# A nanobody on the helical face of proteasome assembly chaperone 3

The surface this nanobody covers is largely helical, with exposed leucines lying among polar and charged side chains. It belongs to proteasome assembly chaperone 3 from Auxenochlorella protothecoides. All structures and binding effects described here are predicted by computation, not measured in a laboratory.

Target sequence, possibly a single domain: MGDGPESFPVRSRSLKISIQSEPADVFVSRYTDRVLVVISQLASFGTVLSTQREQVLGRGSTFKVDTLLGDRANPMPELCARQLAQSAADAGCDLPLLICLGLRPSAATLAGMRELLDAVAQHNIW

Starting nanobody: EVQLVESGGGLVQAGGSLRLSCAASGRTLSIYDMGWFRQAPGKERTFVARISSSDGSTYYADSVKGRFTISRDNAKNTVYLQMNSLKPEDTAIYYCAAVAEYGDRLIVFYWGQGTQVTVSS

Predicted starting complex, target first:
């Protein structure tokens, strides 16, 4: 069937990047109160995180990162989420992020995260 | 990919000043905290100074407080370390680094190649 009777502004993008020599699909969808970011190399569940800016008296502002689903033993997903939030803020997006990372083990490393963050900045996905 | 190249090192007399620069190639450094570390001969690399990406706050090792100043110019993709009142114990290879906080730790994303600072008496 055709479109629904009403449409509203929902901004979304999809693109493909490479992380540690493997393709990753990137999907970004902006909603009224948050931005959904999916970066996936695998069909399986990954790590799901949320970020939001937190004002801390005497320290300025920072990003609070919560792991909603996934293994917390590896610090790379939370670090990635924090840096993604900073990247979004630098591009003018201060909305909370909901981030899904379905990364291969090689990409869930410092080297993989460097490539991921560089690609996000290069493509300005925000 | 980000590559960090330090410059401004050299030989200086005690009490003198030097300004180190760290230029990044490629993407902007704006998402990273930037830091300086140093390694004296025969010793491990130690923290010197850091400037936060989120709010611009600066942090210094006790041994350099009041003498060294870290700053950044995002438009030039460059970070600086102004080193005043230099002492012979400041002699070291100085490394620029792009870092981020995780808990009580700094995770280093990129290291520079290092620049030698030698302070003679």
């Amino acid at each position: 069937m055709g479109d629904g009777p009403e449409s509203f502004p929902v901004r979304s993008r999809s693109l493909k990047i490479s992380i540690q020599s493997e393709p990753a699909d990137v999907f970004v969808s902006r909603y009224t109160d948050r931005v959904l970011v999916v970066i996936s190399q695998l069909a399986s569940f990954g790590t799901v995180l949320s970020t939001q800016r937190e004002q801390v008296l005497g320290r300025g502002s920072t990003f609070k990162v919560d792991t909603l689903l996934g293994d917390r033993a590896n610090p790379m997903p939370e670090l990635c989420a924090r840096q993604l939030a900073q990247s979004a803020a630098d591009a003018g997006c201060d909305l909370p992020l909901l981030i899904c990372l379905g990364l291969r083990p090689s990409a869930a490393t410092l080297a993989g995260m460097r490539e991921l963050l560089d690609a996000v900045a290069q493509h300005n996905i925000w | 990919e980000v590559q960090l190249v330090e410059s401004g090192g050299g030989l200086v007399q005690a009490g003198g000043s030097l300004r180190l620069s760290c230029a990044a190639s490629g993407r902007t450094l704006s998402i990273y905290d930037m830091g300086w570390f140093r390694q004296a001969p025969g010793k491990e690399r130690t923290f010197v100074a850091r400037i936060s990406s989120s709010d611009g706050s600066t942090y210094y090792a006790d041994s350099v407080k009041g003498r060294f100043t870290i700053s950044r110019d995002n438009a030039k993709n460059t970070v600086y370390l102004q080193m005043n009142s230099l002492k012979p114990e400041d002699t070291a290879i100085y490394y620029c680094a792009a870092v981020a906080e995780y808990g009580d730790r700094l995770i280093v994303f990129y290291w520079g190649q290092g620049t030698q600072v030698t302070v003679s008496s």

Residues are numbered sequentially along each chain, not by an antibody convention. At the outset, the binder's CDR3 loop lays F109 against target L79, L110, R114 and L117, while I31 in CDR1 rests on target Q86, S87 and L117. Each design carries substitutions in the binder and is compared with the reference, the best design up to that point.

## CDR2 and CDR3 along the helices

The S53R, Y102N variant should bind the target more tightly than the starting nanobody. In CDR2, serine only grazes target Q86, whereas arginine lies against it and forms a salt bridge with target D90. In CDR3, tyrosine leans on target P75, whereas asparagine hydrogen-bonds to that residue's backbone and to R82, and touches L79. Binder I31 shifts from target Q83 and Q86 toward A121, and binder S30 gives up its hydrogen bond to D90. Either substitution could contribute, and both enter the new reference.

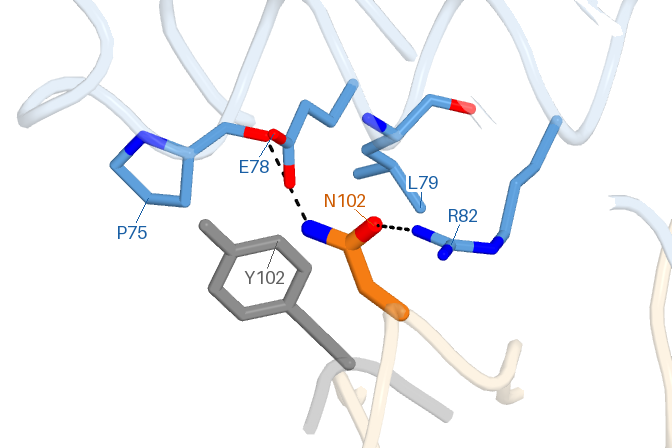
Y102N beside target P75, E78, L79 and R82, with the old side chain gray, the new one orange and target residues blue. Here and below, any dashes link polar atoms that lie close in one sampled model; only those that persist from model to model count as bonds in the text.

With R53T, the binder likely ranks below the reference. Threonine keeps the contact with target Q86 but has neither the length nor the charge for a salt bridge to D90. Binder S30 and I31 recover their earlier hydrogen bonds, which apparently do not make up for the ion pair.

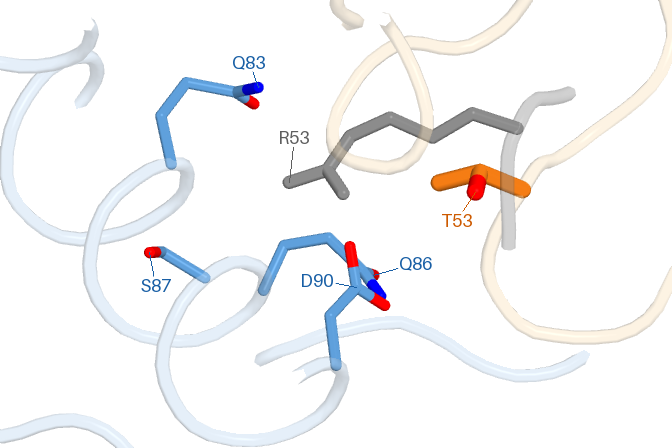
R53T near target Q83, Q86, S87 and D90.

The I107F, Y110W variant's predicted grip on the target is far looser than before. In CDR3, isoleucine 107 only brushes target L79 and L110, while phenylalanine presses against both and adds P75 and M76. Tryptophan 110 rests on target R114, as tyrosine does. In CDR1, however, R27 leaves target A121 and Q122, and I31 leaves L117. The added bulk may tilt the binder, though the two substitutions cannot be judged separately.

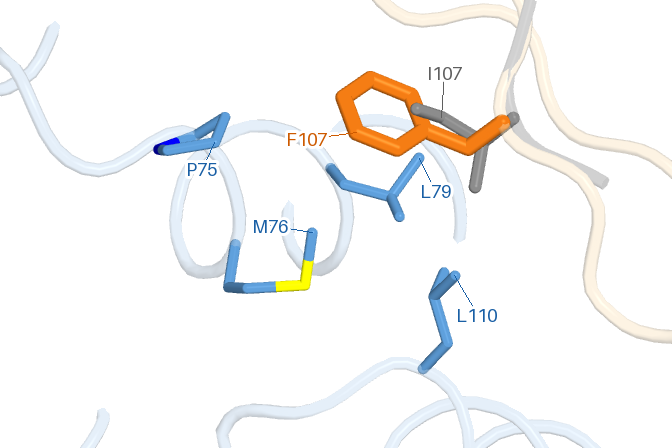
I107F near target P75, M76, L79 and L110.

## The loops around target Q83 and L117

Modelled engagement of the target by the I31H, G103D variant wanes sharply. In the reference, I31 supplies a hydrocarbon surface to target L117 and A121, and G103 in CDR3 sits lightly against target R82. The variant cannot be placed reliably on the target, so its contacts are unknown. A polar ring may suit the nonpolar patch poorly, or the loop may need glycine's flexibility.

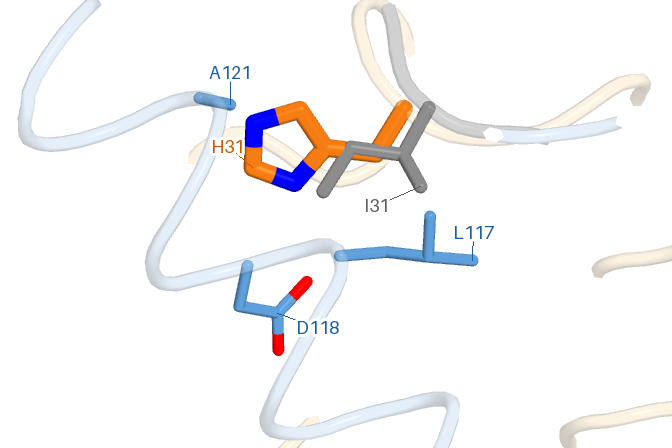
I31H near target L117, D118 and A121.

The E101N variant should bind much less tightly than the reference. This CDR3 glutamate only skims target L79, R82 and Q83, and asparagine still skims the last two. Neighbouring N102 loses its hydrogen bond to the backbone of target P75. Such modest changes hardly explain so large a drop, though removing a negative charge near target R82 may contribute.

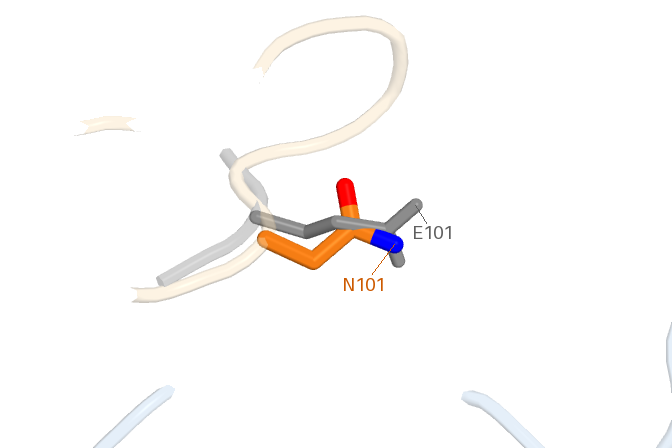
E101N, with no target residue close enough to be drawn.

With R53G, the binder likely ranks far below the reference. Glycine has no side chain to lie along target Q86 or pair with D90, and no dependable arrangement of the complex emerges. The penalty exceeds that of threonine, perhaps because glycine also removes the remaining packing and loosens CDR2.

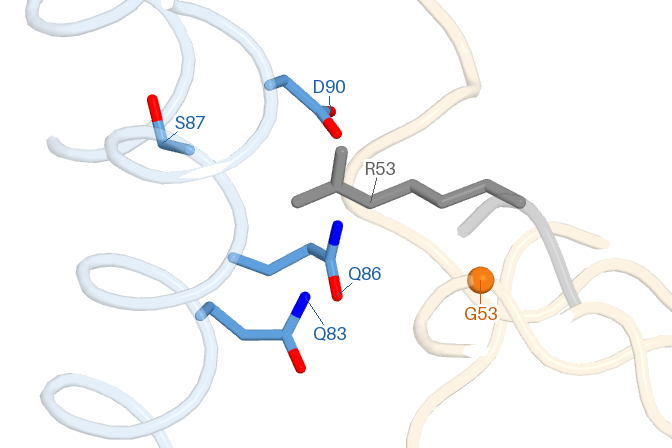
R53G near target Q83, Q86, S87 and D90.

The I31L variant's computed grip is looser than the reference's. Isoleucine fits against target L117 and A121, but leucine makes only glancing contact with these and with Q83 and D118. Binder R27 also slips off A121. The two side chains are isomers, so shape seems to matter here as well as hydrophobicity.

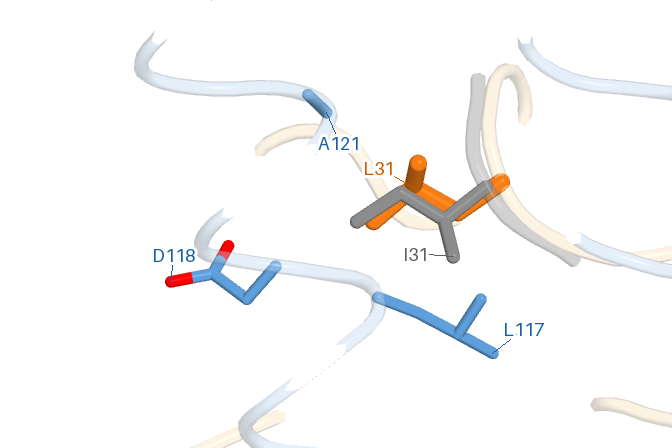
I31L near target L117, D118 and A121.

Predicted engagement by the A100H variant falls steeply. The small CDR3 alanine just reaches target L79 and Q83. Histidine contacts both fully and hydrogen-bonds to Q83, as binder R53 now does too. Yet binder I31 loses target L117, and N102 loses its hydrogen bond to target R82. The ring probably acts as a wedge, making contacts of its own at the expense of those on either side.

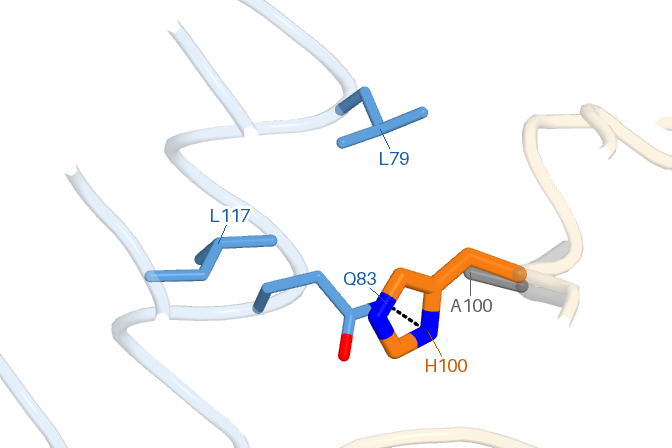
A100H near target L79, Q83 and L117.

## The rim of the interface

The N102W variant should bind less tightly than the reference. Tryptophan covers target P75, E78 and L79 but forfeits asparagine's hydrogen bonds to P75 and R82. Binder E1, S30 and I31 gain hydrogen bonds, while R27 loses its salt bridge to target D118, I31 leaves A121 and F109 leaves L117. Together with the starting tyrosine, this suggests that a small polar side chain suits the position better than an aromatic one.

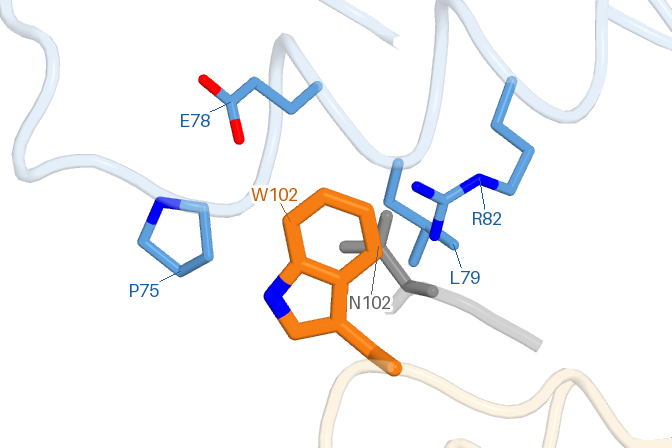
N102W near target P75, E78, L79 and R82.

With R27Q and R53N, the binder likely ranks below the reference. Glutamine 27 gives up arginine's salt bridge to target D118 and retains only a light touch on A121 and Q122. Asparagine 53 holds neither Q86 nor D90. Binder E1, S30 and I31 again gain hydrogen bonds, and I31 leaves A121. Losing the ion pairs is a plausible cause, but the share due to R27Q is unknown.

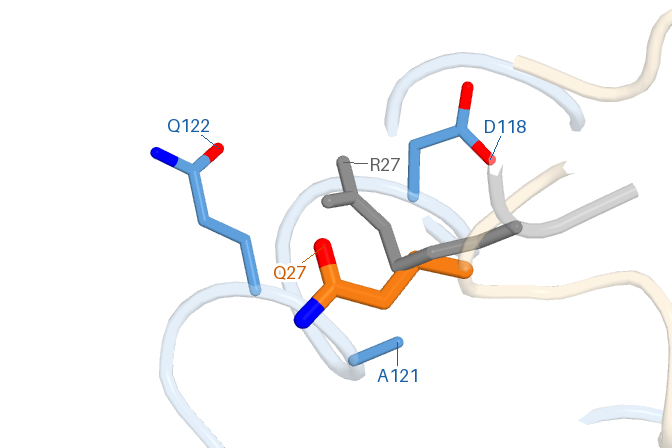
R27Q near target D118, A121 and Q122.

The D55R variant's modelled grip is much looser than the reference's. Neither side chain at this CDR2 position makes a lasting contact with the target. Binder Y32 and R53 gain hydrogen bonds to target D118 and Q83 respectively, while R27 leaves A121 and I31 leaves L117. The contacts give no direct explanation, but the charge reversal occurs near target R59, so repulsion is possible.

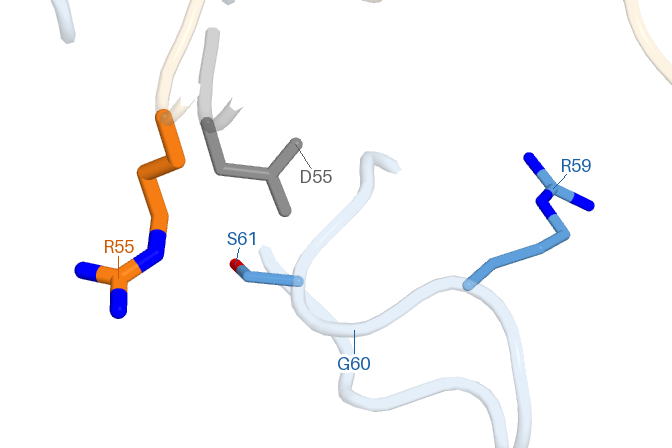
D55R near target R59, G60 and S61.

## CDR3 and the loop positions around it

Computed engagement of the target by the D104G variant intensifies. The CDR3 aspartate has no persistent partner on the target, and glycine makes only slight contact with target R59. That small change does not explain the gain. Glycine may let the loop settle differently, and in this design binder E101 forms a salt bridge with R59. D104G joins S53R and Y102N in the new reference.

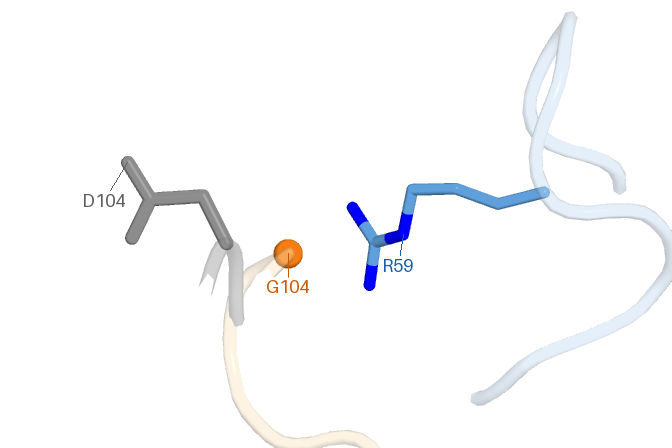
D104G near target R59.

The L106W variant should bind less tightly than this new reference. Leucine 106 stays clear of the target, while tryptophan brushes target R59, and the salt bridge between binder E101 and R59 disappears. The large ring may disturb the loop or the arginine while offering little in return.

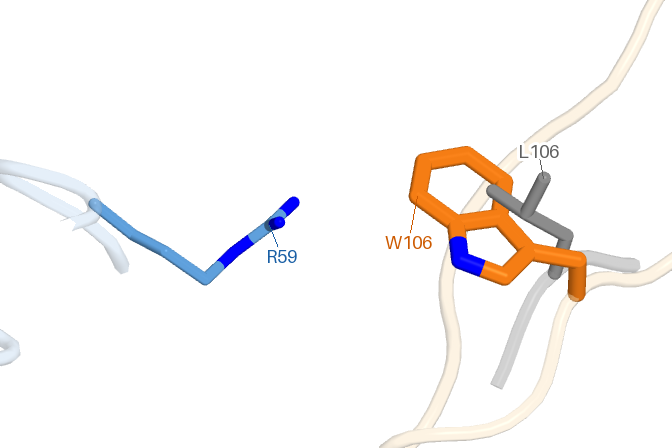
L106W near target R59.

With E101N, now made alongside G104, the binder likely ranks below the reference. Glutamate's salt bridge to target R59 gives way to asparagine's faint contacts with R82 and Q83. The substitution is also unfavorable in the earlier background, where that bridge is not seen, so the acid may serve more broadly to complement a neighbourhood containing both R59 and R82.

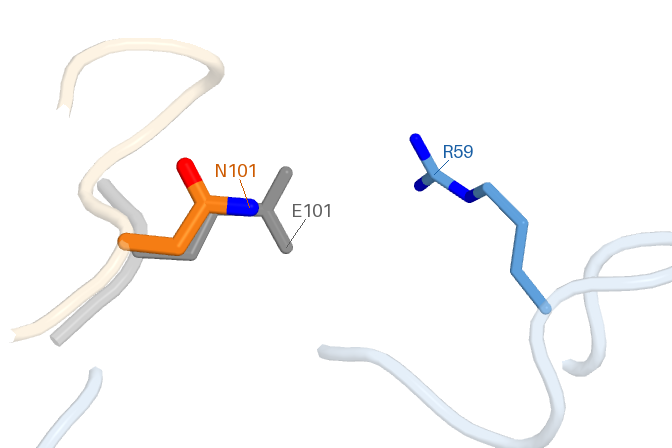
E101N near target R59.

The L29F variant's predicted grip is far looser than the reference's. Neither side chain at this CDR1 position holds the target, so the effect is probably indirect, with the larger ring reshaping the loop. Binder E1, S30 and I31 gain hydrogen bonds, but I31 comes away from target A121, N102 from E78 and F109 from L117.

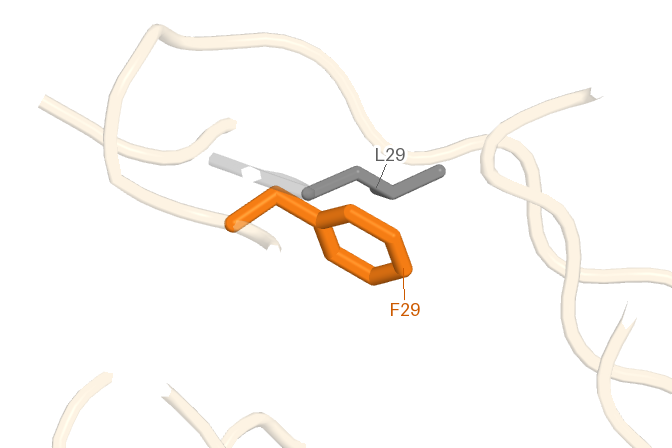
L29F, with no target residue close enough to be drawn.

Modelled engagement by the V99T variant wanes. Neither valine nor threonine at the base of CDR3 keeps contact with the target, yet binder I107 loses its hold on target L79. Threonine has nearly valine's shape, with a hydroxyl replacing a methyl, so the added polarity may unsettle the loop's support.

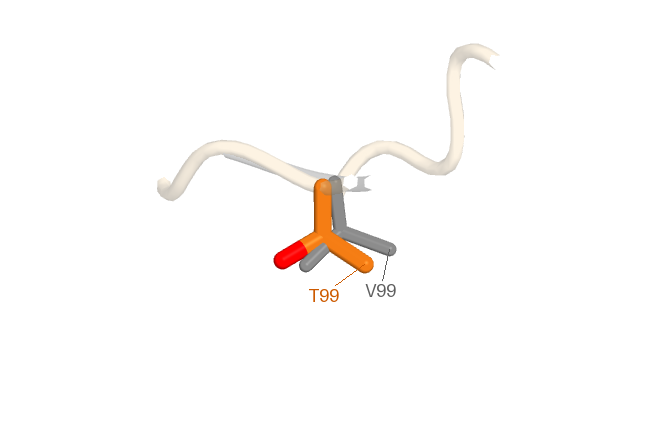
V99T, with no target residue close enough to be drawn.

The E101N, L106W variant should bind much less tightly than the reference. Asparagine trades the salt bridge to target R59 for marginal contacts with R59, R82 and Q83, and tryptophan, like leucine, finds no stable partner. Each substitution is unfavorable alone in this background, and their penalties appear to accumulate.

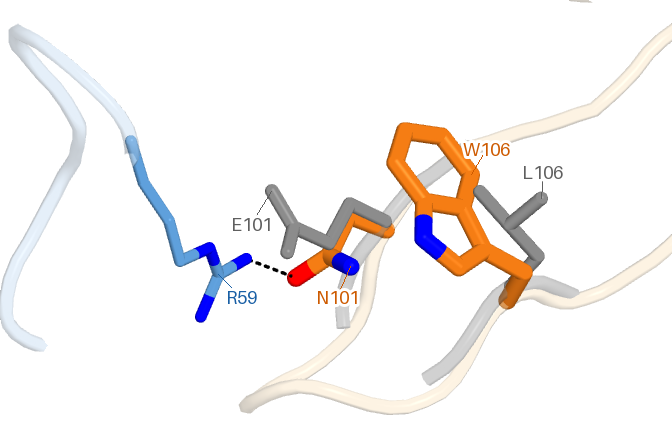
E101N and L106W near target R59.

## The assembled interface

The best design overall carries S53R, Y102N and D104G. It is predicted to bind far better than the starting nanobody, and its interface is modelled with confidence.

Final nanobody: EVQLVESGGGLVQAGGSLRLSCAASGRTLSIYDMGWFRQAPGKERTFVARISRSDGSTYYADSVKGRFTISRDNAKNTVYLQMNSLKPEDTAIYYCAAVAENGGRLIVFYWGQGTQVTVSS

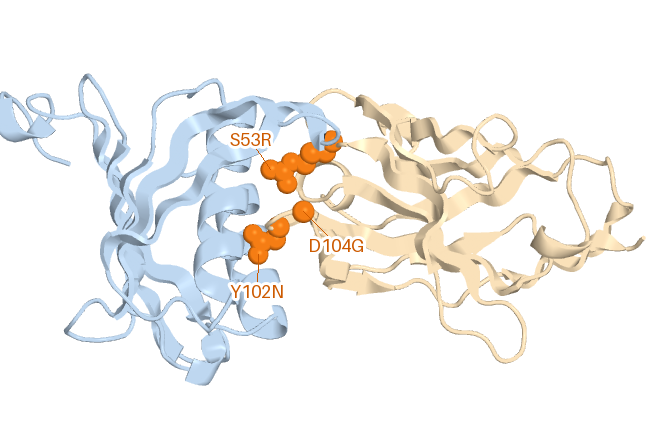
The final complex, with the target pale blue, the binder pale orange and side chains that differ from the start shown as orange spheres.

The predictions favor a nonpolar centre bordered by matched charges. Binder F109 spreads across target L79, L110, M113, R114 and L117 and hydrogen-bonds through its backbone to R114, flanked by I107 on L79 and Y110 on R114. F109 is never substituted, so its importance is inferred from contacts alone. In CDR1, R27 lies along target A121 and Q122, and the branched I31 meets A121, a role in which leucine fares worse.

Around this centre, the models prefer a long, positive arginine at binder position 53 for target D90, an acidic glutamate at 101 near target R59 and R82, and a small, polar asparagine at 102 to hydrogen-bond with R82. They also prefer glycine to aspartate at 104.

The predictions discourage bulkier rings at binder positions 29, 100, 102 and 106, or at 107 and 110 together, as well as arginine at 55 and threonine at 99. Several of these positions hardly meet the target, and several such substitutions add contacts while lowering predicted affinity. The favored side chains are those that complement their own patch of the target and leave the neighbouring loops seated.